# Varying a minibinder against a medaka DUF4939 protein

The target is a DUF4939 domain-containing protein from Oryzias latipes.

Target sequence: MTERTGHTPDPADPEGLRYAVKQQGIALGRQADALSQVASAQQELFQRLDGLTQSLMDLTGQMAPPAAPLSPEPFHGDVEACGGFLLQCRLLFQQAPRYYNSDLSKITLIINSLRYKALQWAQAFLTTNPVTHLSYEHFIEEFKLNTKNGYYTKNSSQ

Starting binder sequence: GLEKDLKDLKSDIKKQLIINYALVDSTGMSESSKASIKRFLKRQSDAMIAKVDYLLEILDKHN

Folding the sequences together gives this model.
């Protein structure tokens, strides 16, 4: 039985640590690729559905009834859940671009999905940063930063 | 035609959900995060299928 070619890292060894960090980077890249494939596949399906909806409405002279978009599962501030939550938001923006056609509408979706310490942060943040003057990009940067700092701040304030 | 295209789309939505589950499972996300994403993807797929079925119903009444 052959051993694996020397990628069992030894944390006491500086080269073993460097190898472990490199392997983590490769794994994170593969994860991003997998989630990107999910997002792209869903977007293609939504686009096909939208096109067929329009073709049928043109044929029949009817208007498609409006449908409320789905909501992401609530986010309560855990760092490990942040990426999954933001993916759900992005998938929803792709599904219903007519509903989520502005920074305000995107920010509103996220705020309405927040709970517990994440909601508390958003309430405090919006007191000093009026939502009508926020870009989505700026809000997301602060949201991500707070999620990481919230973990640190929570530990500090205990 | 439209009927075949709608039926093909419905089939592809179902197949893609299985593929998406495998893609999510291939990640290093926590098991709770994987479950959360899968539930959301299932809800999306079910909503698309319901809309396809609604469009098929409209097409059937039109014909």
């Amino acid at each position: 039985m052959t051993e694996r070619t020397g990628h069992t890292p030894d944390p006491a060894d500086p080269e073993g640590l460097r190898y472990a960090v490199k392997q983590q980077g490769i794994a994170l890249g593969r994860q991003a690729d997998a989630l990107s494939q999910v997002a792209s596949a869903q977007q293609e399906l939504f686009q096909r559905l939208d096109g067929l909806t329009q073709s049928l409405m043109d044929l029949t002279g009817q208007m498609a009834p409006p449908a409320a978009p789905l909501s992401p599962e609530p986010f309560h501030g855990d760092v490990e859940a942040c990426g999954g939550f933001l993916l759900q938001c992005r998938l929803l923006f792709q599904q219903a671009p007519r509903y989520y056609n502005s920074d305000l509408s995107k920010i509103t979706l996220i705020i309405n999905s927040l709970r517990y310490k994440a909601l508390q942060w958003a309430q405090a943040f919006l007191t000093t940063n009026p939502v009508t003057h926020l870009s989505y990009e700026h809000f997301i940067e602060e949201f991500k930063l707070n999620t990481k700092n919230g973990y640190y701040t929570k530990n500090s304030s205990q | 035609g439209l009927e075949k295209d709608l039926k093909d789309l419905k089939s592809d939505i179902k197949k893609q959900l299985i593929i998406n589950y495998a893609l999510v499972d291939s990640t290093g996300m926590s098991e709770s995060s994987k479950a959360s994403i899968k539930r959301f993807l299932k809800r999306q797929s079910d909503a698309m299928i319901a809309k396809v079925d609604y469009l098929l119903e409209i097409l059937d009444k039109h014909n």

Every structure and outcome here is a computed prediction, not a laboratory measurement.

## N20V + R39H + L41N + I58V

The binder's Asn20 hydrogen-bonded to target Gln42, Arg39 formed a salt bridge with target Glu73, Leu41 lay against target Val38 and Gln42, and Ile58 touched target Leu56. Here the four substitutions kept predicted binding steady, and the starting design was retained.

Val20 lost the hydrogen bond and Asn41 only grazed the target, while Val58 still reached Leu56. His39 hydrogen-bonded to Glu73, perhaps partly replacing the salt bridge.

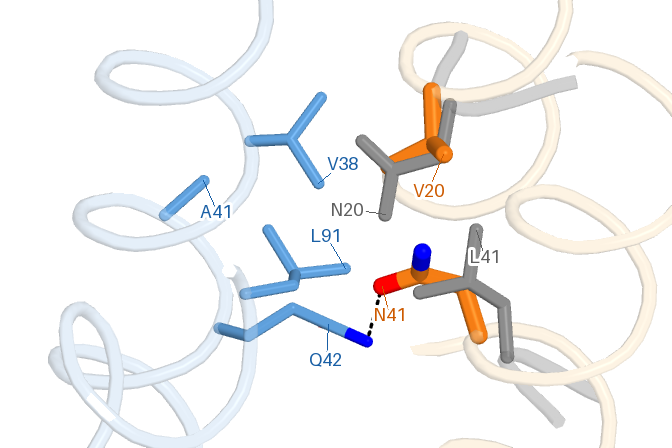
L41N and N20V near target Val38, Ala41, Gln42 and Leu91, with old side chains gray, new ones orange and target residues blue. Throughout, dashed lines are the polar contacts of just the one model drawn; the text follows the consensus of the predictions, so the two can differ.

## L2F + L23Y + S36T + H62S

Binder Leu2 touched target Ser55 and Leu56, and Leu23 met target Ala34, Gln37 and Val38. Binder Ser36 hydrogen-bonded to target Glu73 and Gln88, and His62 rested on target Leu59 and Thr60. With these substitutions, modelled binding held steady, so none was kept.

The larger Phe2 also reached target Leu52 and Leu59, and Tyr23 kept leucine's partners. Thr36 lost the hydrogen bonds and Ser62 made little contact, so gains and losses may have cancelled.

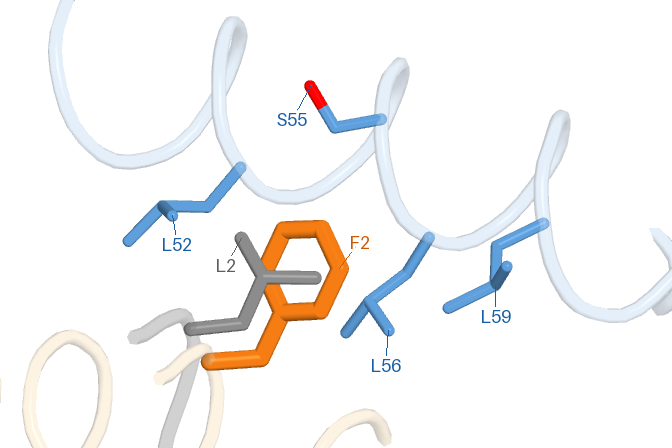
L2F beside target Leu52, Ser55, Leu56 and Leu59.

## H62N

His62, near the binder's C-terminus, lay against target Leu59 and Thr60. The substitution left predicted binding essentially unchanged and was not adopted. Asn62 touched only Thr60, suggesting that the Leu59 contact contributed little.

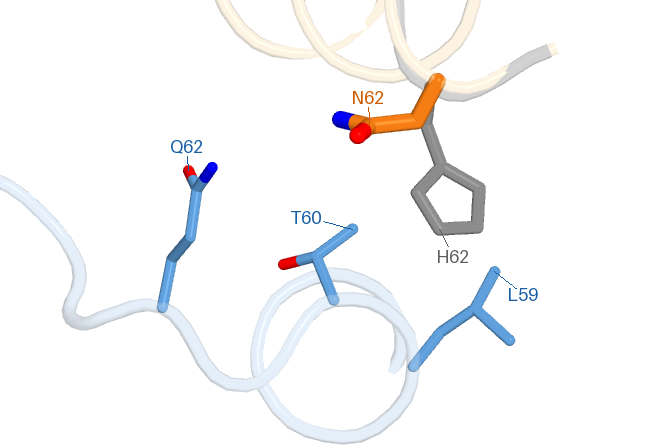
H62N with target Leu59, Thr60 and Gln62.

## Y54T

Tyr54, in the binder's second helix, leaned on Pro65 of the target. As I read the prediction, Y54T made no real difference to binding, and the starting design stayed. Thr54 had no consistent target contact, so the ring's contact with proline seemed dispensable.

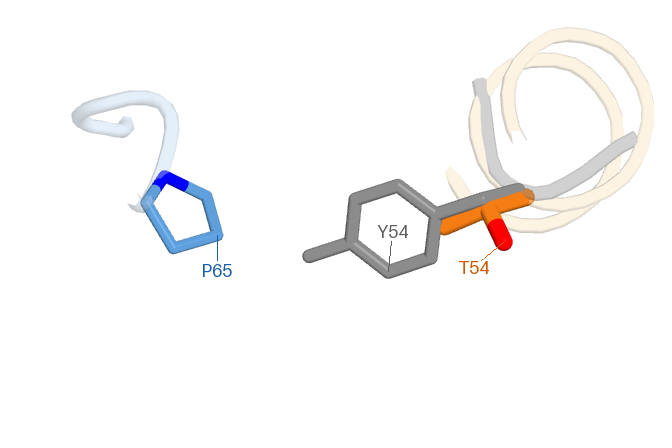
Y54T near target Pro65.

## Y54S

Serine next replaced the same binder tyrosine, which touched target Pro65. The effect on predicted binding was favorable, and this variant became the best design so far.

Like threonine, Ser54 made no lasting contact with the target, so the contacts do not explain the gain. Removing the ring cannot be the whole reason, since Y54T did that too.

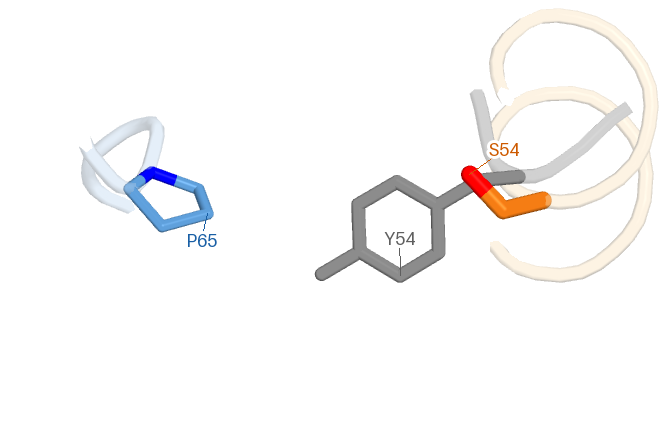
Y54S near target Pro65.

## L23I

Leu23, in the binder's first helix, sat against target Ala34, Gln37 and Val38. Bearing L23I, the binder was predicted to bind less strongly, and leucine stayed.

Ile23 kept the same partners, but in the adjoining binder loop Thr27 lost target Leu35, and Gly28 lost its backbone hydrogen bond to target Gln31. Isoleucine branches closer to the backbone than leucine, which may have shifted the loop as it was then composed.

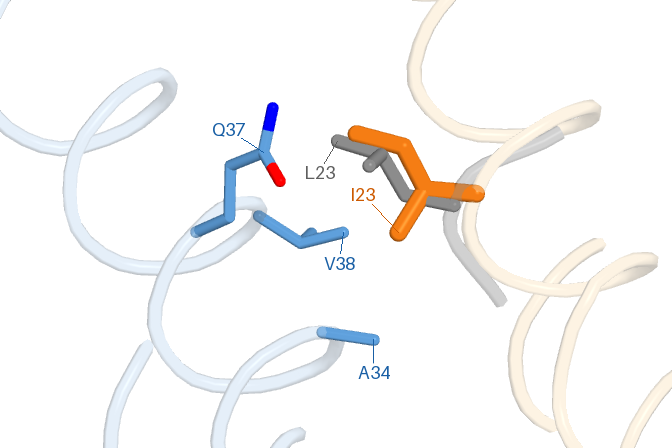
L23I against target Ala34, Gln37 and Val38.

## F40T + I58H

Binder Phe40 nestled among target Pro72, Gln88, Leu91 and Leu92, while Ile58 touched target Leu56. Here the pair lowered predicted binding and was dropped.

His58 still met Leu56. Thr40 hydrogen-bonded to the backbone of target Gly84 and touched Leu87 and Gln88, but left the proline and the other leucines. A small polar group probably covers that greasy patch poorly, although the two substitutions were not separated.

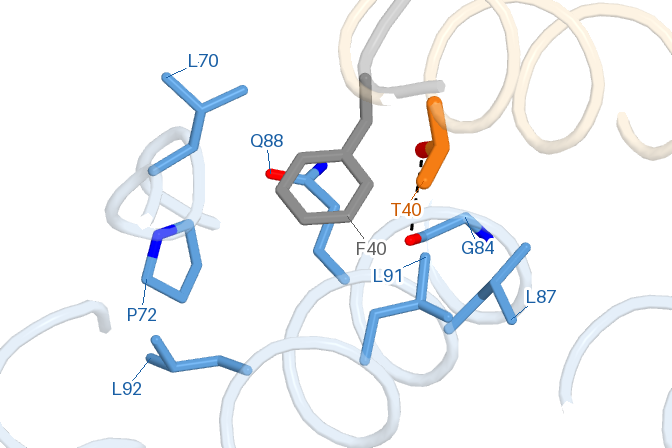
F40T amid target Leu70, Pro72, Gly84, Leu87, Gln88, Leu91 and Leu92.

## L2Q + L9I + F40W + L55I

Binder Leu2 met target Ser55 and Leu56, Leu9 met target Arg48, Leu49 and Leu52, and Leu55 met target Thr53 and Leu56. Binder Phe40 occupied the patch around target Pro72. When these substitutions entered the best design so far, computed binding declined, and they were discarded.

Ile9 kept its partners, but Gln2 lost Ser55. Trp40 gained a hydrogen bond to the backbone of target Ser71 while losing Pro72 and Leu92. Ile55 only brushed the target, and binder Ile58 and Leu59 came away from Leu56. Looser hydrophobic packing at either site could account for the decline.

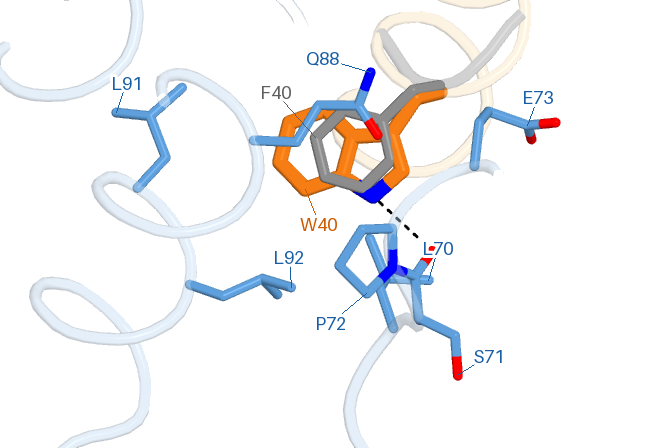
F40W amid target Leu70, Ser71, Pro72, Glu73, Gln88, Leu91 and Leu92.

## D12E + S26T + R39V + V52I

Binder Asp12 and Arg39 formed salt bridges with target Arg48 and Glu73, respectively. Binder Ser26 grazed target Ala34, and Val52 grazed target Leu49. Predicted binding was weakened, so the set was left behind.

Ile52 sat more firmly on Leu49, and Thr26 changed little. Both original salt bridges disappeared, although binder Arg43 picked up Glu73. Those losses are a plausible cause, and Glu12 illustrates that keeping a charge need not preserve its pairing when the side chain lengthens.

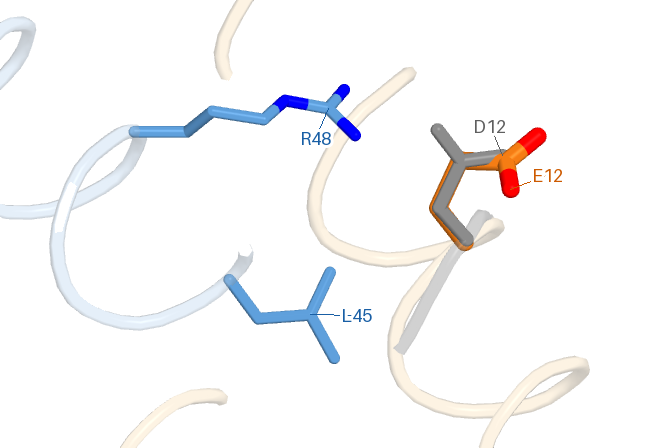
D12E beside target Leu45 and Arg48.

## L6D + I13H + G28L + I37A

Binder Leu6 touched target Leu52, Ile13 touched target Leu45, and Ile37 lay on target Leu87 and Gln88. The backbone of binder Gly28 hydrogen-bonded to target Gln31. I read this variant as a predicted loss for binding, and it was not kept.

Leu28 preserved the backbone bond, while Ala37 lost Gln88. Asp6 and His13 put polar groups against leucines, and binder Asp5 and Leu9 lost Leu52. Poorer burial of hydrophobic surface is a likely explanation, though no single substitution can be blamed.

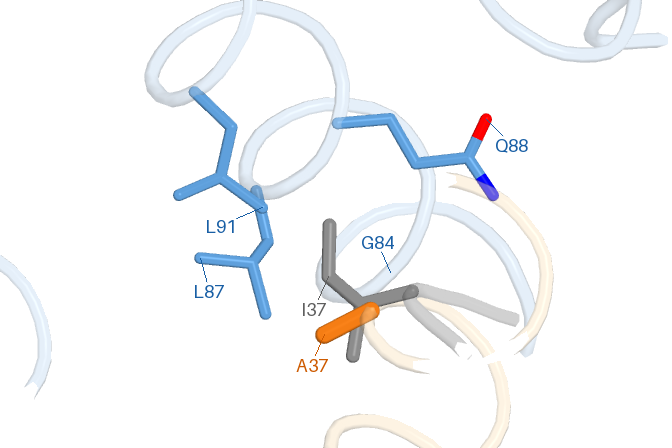
I37A near target Gly84, Leu87, Gln88 and Leu91.

## L9D

Binder Leu9 lay against target Arg48, Leu49 and Leu52. The effect of L9D on modelled binding was neutral, and leucine was retained.

Asp9 lost Leu49 but still touched Leu52 and formed a salt bridge with Arg48. Where a charged residue borders a hydrophobic surface, an ion pair can apparently make up for some lost packing.

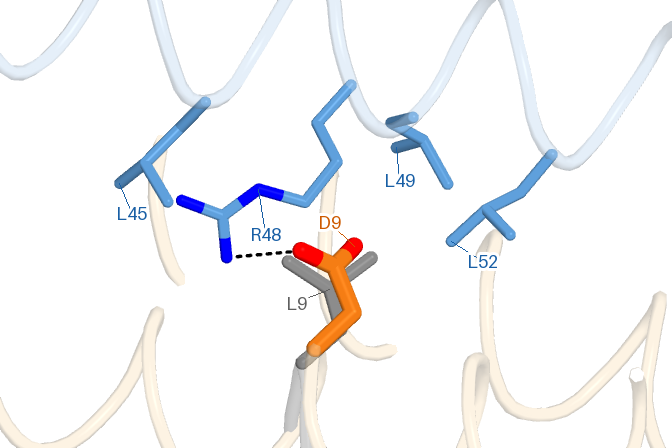
L9D with target Leu45, Arg48, Leu49 and Leu52.

## Q16E + M48W

Binder Gln16 touched target Ala41 and Leu45, and Met48 lay on target Leu45, Phe46 and Leu49. Bearing both substitutions, the binder was expected to bind more strongly, and it became the best design so far.

Glu16 kept glutamine's partners. Trp48 kept methionine's and extended to target Gln42. Its broad ring probably covered the hydrophobic surface more fully, although this variant alone could not assign the credit.

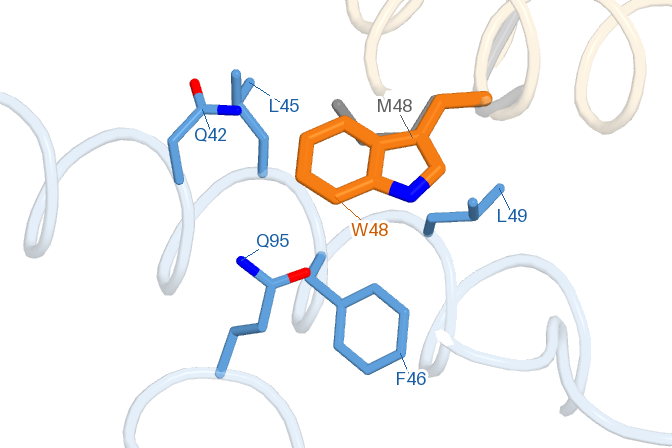
M48W against target Gln42, Leu45, Phe46, Leu49 and Gln95.

## L2Q + L9D + I37K + R39H

Binder Leu2 and Leu9 covered the target's leucine-rich stretch from Leu45 to Leu59. Binder Ile37 met target Leu87 and Gln88, and Arg39 paired with target Glu73. Here the substitutions sharply lowered predicted binding and were rejected.

The variant could not be placed reliably on the target, so its contacts are unknown. L9D and R39H had each appeared in neutral variants. Putting a charged lysine against Leu87, or losing several hydrophobic side chains together, may have been too costly.

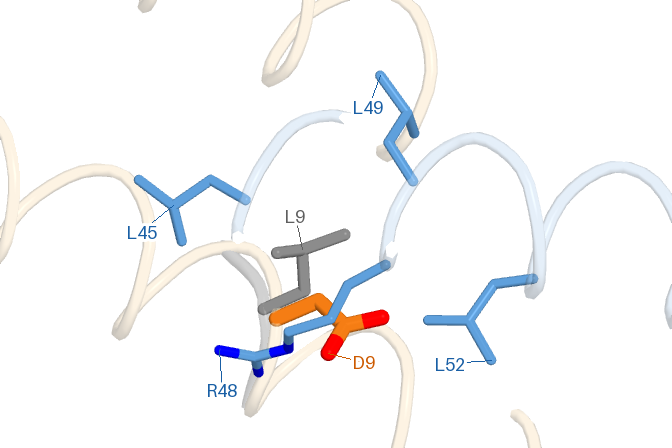
L9D, with the variant laid onto the earlier design's pose, near target Leu45, Arg48, Leu49 and Leu52.

## H62N with Glu16, Trp48 and Ser54 in place

Binder His62 still touched target Leu59 and Thr60. When H62N was introduced into the best design so far, predicted binding held steady, and histidine stayed. Asn62 again kept only Thr60, consistent with a tolerant edge of the interface.

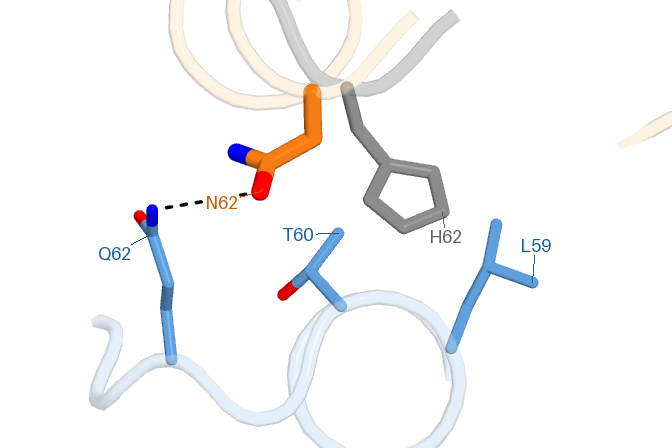
H62N beside target Leu59, Thr60 and Gln62.

## S30K + R39M

Ser30, in the binder's loop, hydrogen-bonded to the backbone of target Glu80, while binder Arg39 paired with target Glu73. Modelled binding was greatly weakened, and the pair was discarded.

Lys30 formed a salt bridge with Glu80, and binder Arg43 took over the one with Glu73, which Met39 merely touched. However, Ser30's hydrogen bond vanished, as did those from binder Ser33 to target Gly84 and from Ser36 to Glu73. The new ion pairs apparently could not replace this close-fitting serine network.

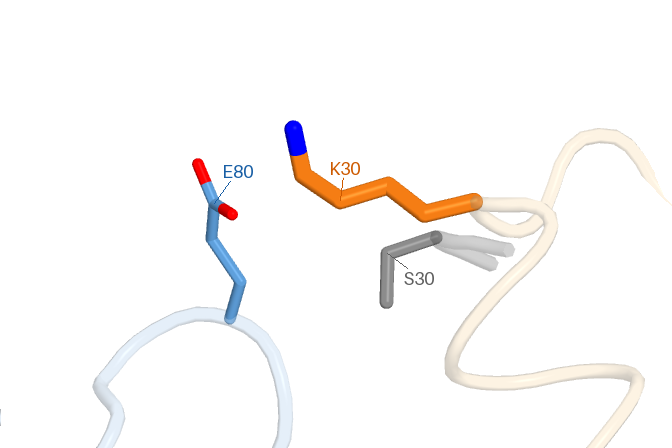
S30K beside target Glu80.

## D5E + I19K + L23I + G28S

Binder Asp5 touched target Leu52, Ile19 had no regular target partner, Leu23 met target Ala34, Gln37 and Val38, and Gly28 bonded to target Gln31 through its backbone. To my eye, the prediction showed a gain for binding, and this became the best design so far.

Glu5 and Ile23 kept the same partners, and Lys19 stayed clear of the target. Ser28 preserved the backbone bond and added a side-chain hydrogen bond to Gln31. That may have secured the loop, which would explain why L23I, unfavorable alone, was accommodated here.

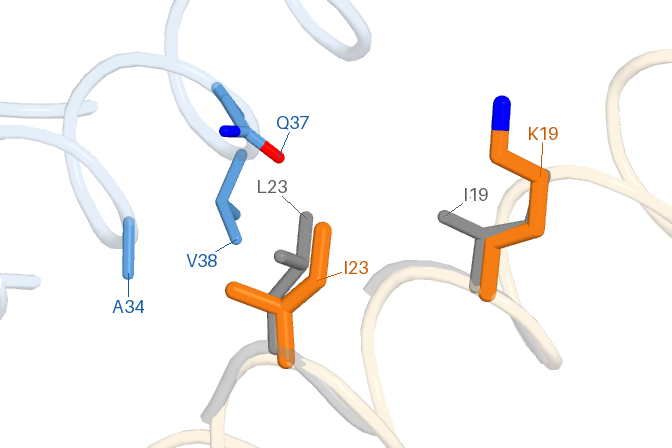
L23I and I19K, with target Ala34, Gln37 and Val38.

## I18K + W48M

Binder Ile18 had no consistent target contact, whereas Trp48 spanned target Gln42, Leu45, Phe46, Leu49 and Gln95. The effect on predicted binding was strongly detrimental, and neither substitution was kept.

Met48 lost both glutamines, and binder Ser28 lost its backbone bond to target Gln31. Together with the earlier gain, this points to tryptophan as important. Lys18 remained away from the target, but an effect on the binder's fold cannot be excluded.

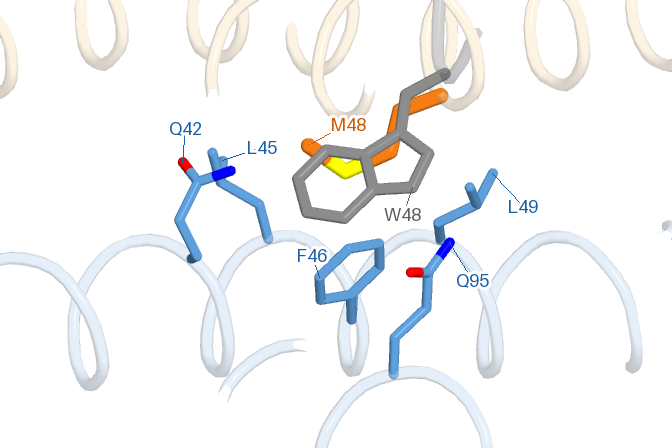
W48M against target Gln42, Leu45, Phe46, Leu49 and Gln95.

## S28G + H62N

Binder Ser28 held target Gln31 through backbone and side chain, and His62 touched target Leu59 and Thr60. Bearing these substitutions, the binder was predicted to bind less strongly, so both were dropped.

Asn62 kept only Thr60. Gly28 scarcely reached Gln31, and binder Thr27 and Met29 lost target Leu35 and Leu87, respectively. Because H62N had been neutral in earlier designs, losing the serine was the likelier cause.

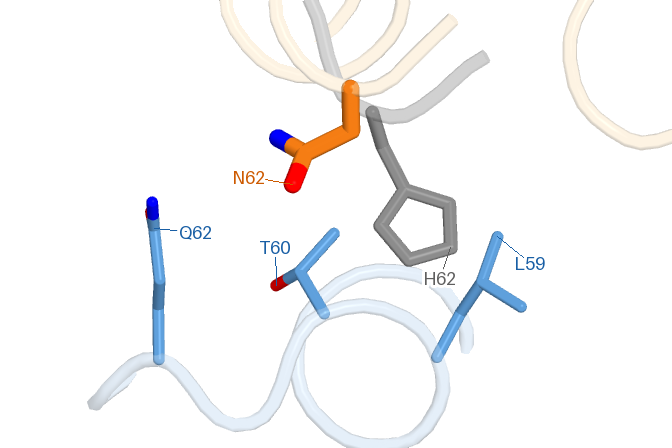
H62N near target Leu59, Thr60 and Gln62.

## The resulting design

The best design overall carried D5E + Q16E + I19K + L23I + G28S + M48W + Y54S. Its predicted binding was far better than the starting design's, and its interface was modelled with confidence.

Final binder sequence: GLEKELKDLKSDIKKELIKNYAIVDSTSMSESSKASIKRFLKRQSDAWIAKVDSLLEILDKHN

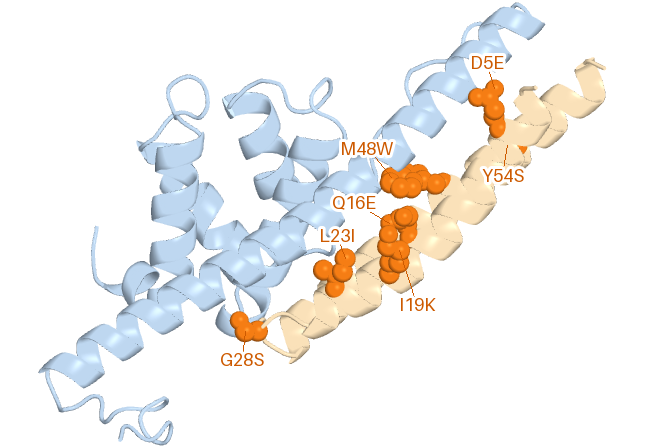
The whole final complex, with the target pale blue, the binder pale orange and side chains that differ from the start as orange spheres.

## What this target wants from a binder

The predictions favor hydrophobic coverage of the target helix bearing Leu45, Phe46, Leu49, Leu52 and Leu56. Tryptophan at binder position 48 appears central, supported by aliphatic residues at 2, 6, 9, 13 and 55. The patch formed by target Pro72, Leu87, Leu91 and Leu92 appears to suit binder Phe40 and Ile37. Variants with threonine or tryptophan at 40 fared worse, though always with other substitutions.

Around these patches, the predictions favor small hydrogen-bonding side chains: binder Ser28 for target Gln31, and binder Ser30, Ser33 and Ser36 for the surface around target Glu73, Glu80 and Gln88. The best design also kept salt bridges from binder Asp12 to target Arg48 and from Arg39 to Glu73, though neither was tested alone. Binder position 62 tolerated asparagine, and 54 preferred serine for reasons the contacts leave open.

The predictions argue against making several hydrophobic contact residues polar at once, trading the serine network for salt bridges, or using Ile23 with glycine at 28.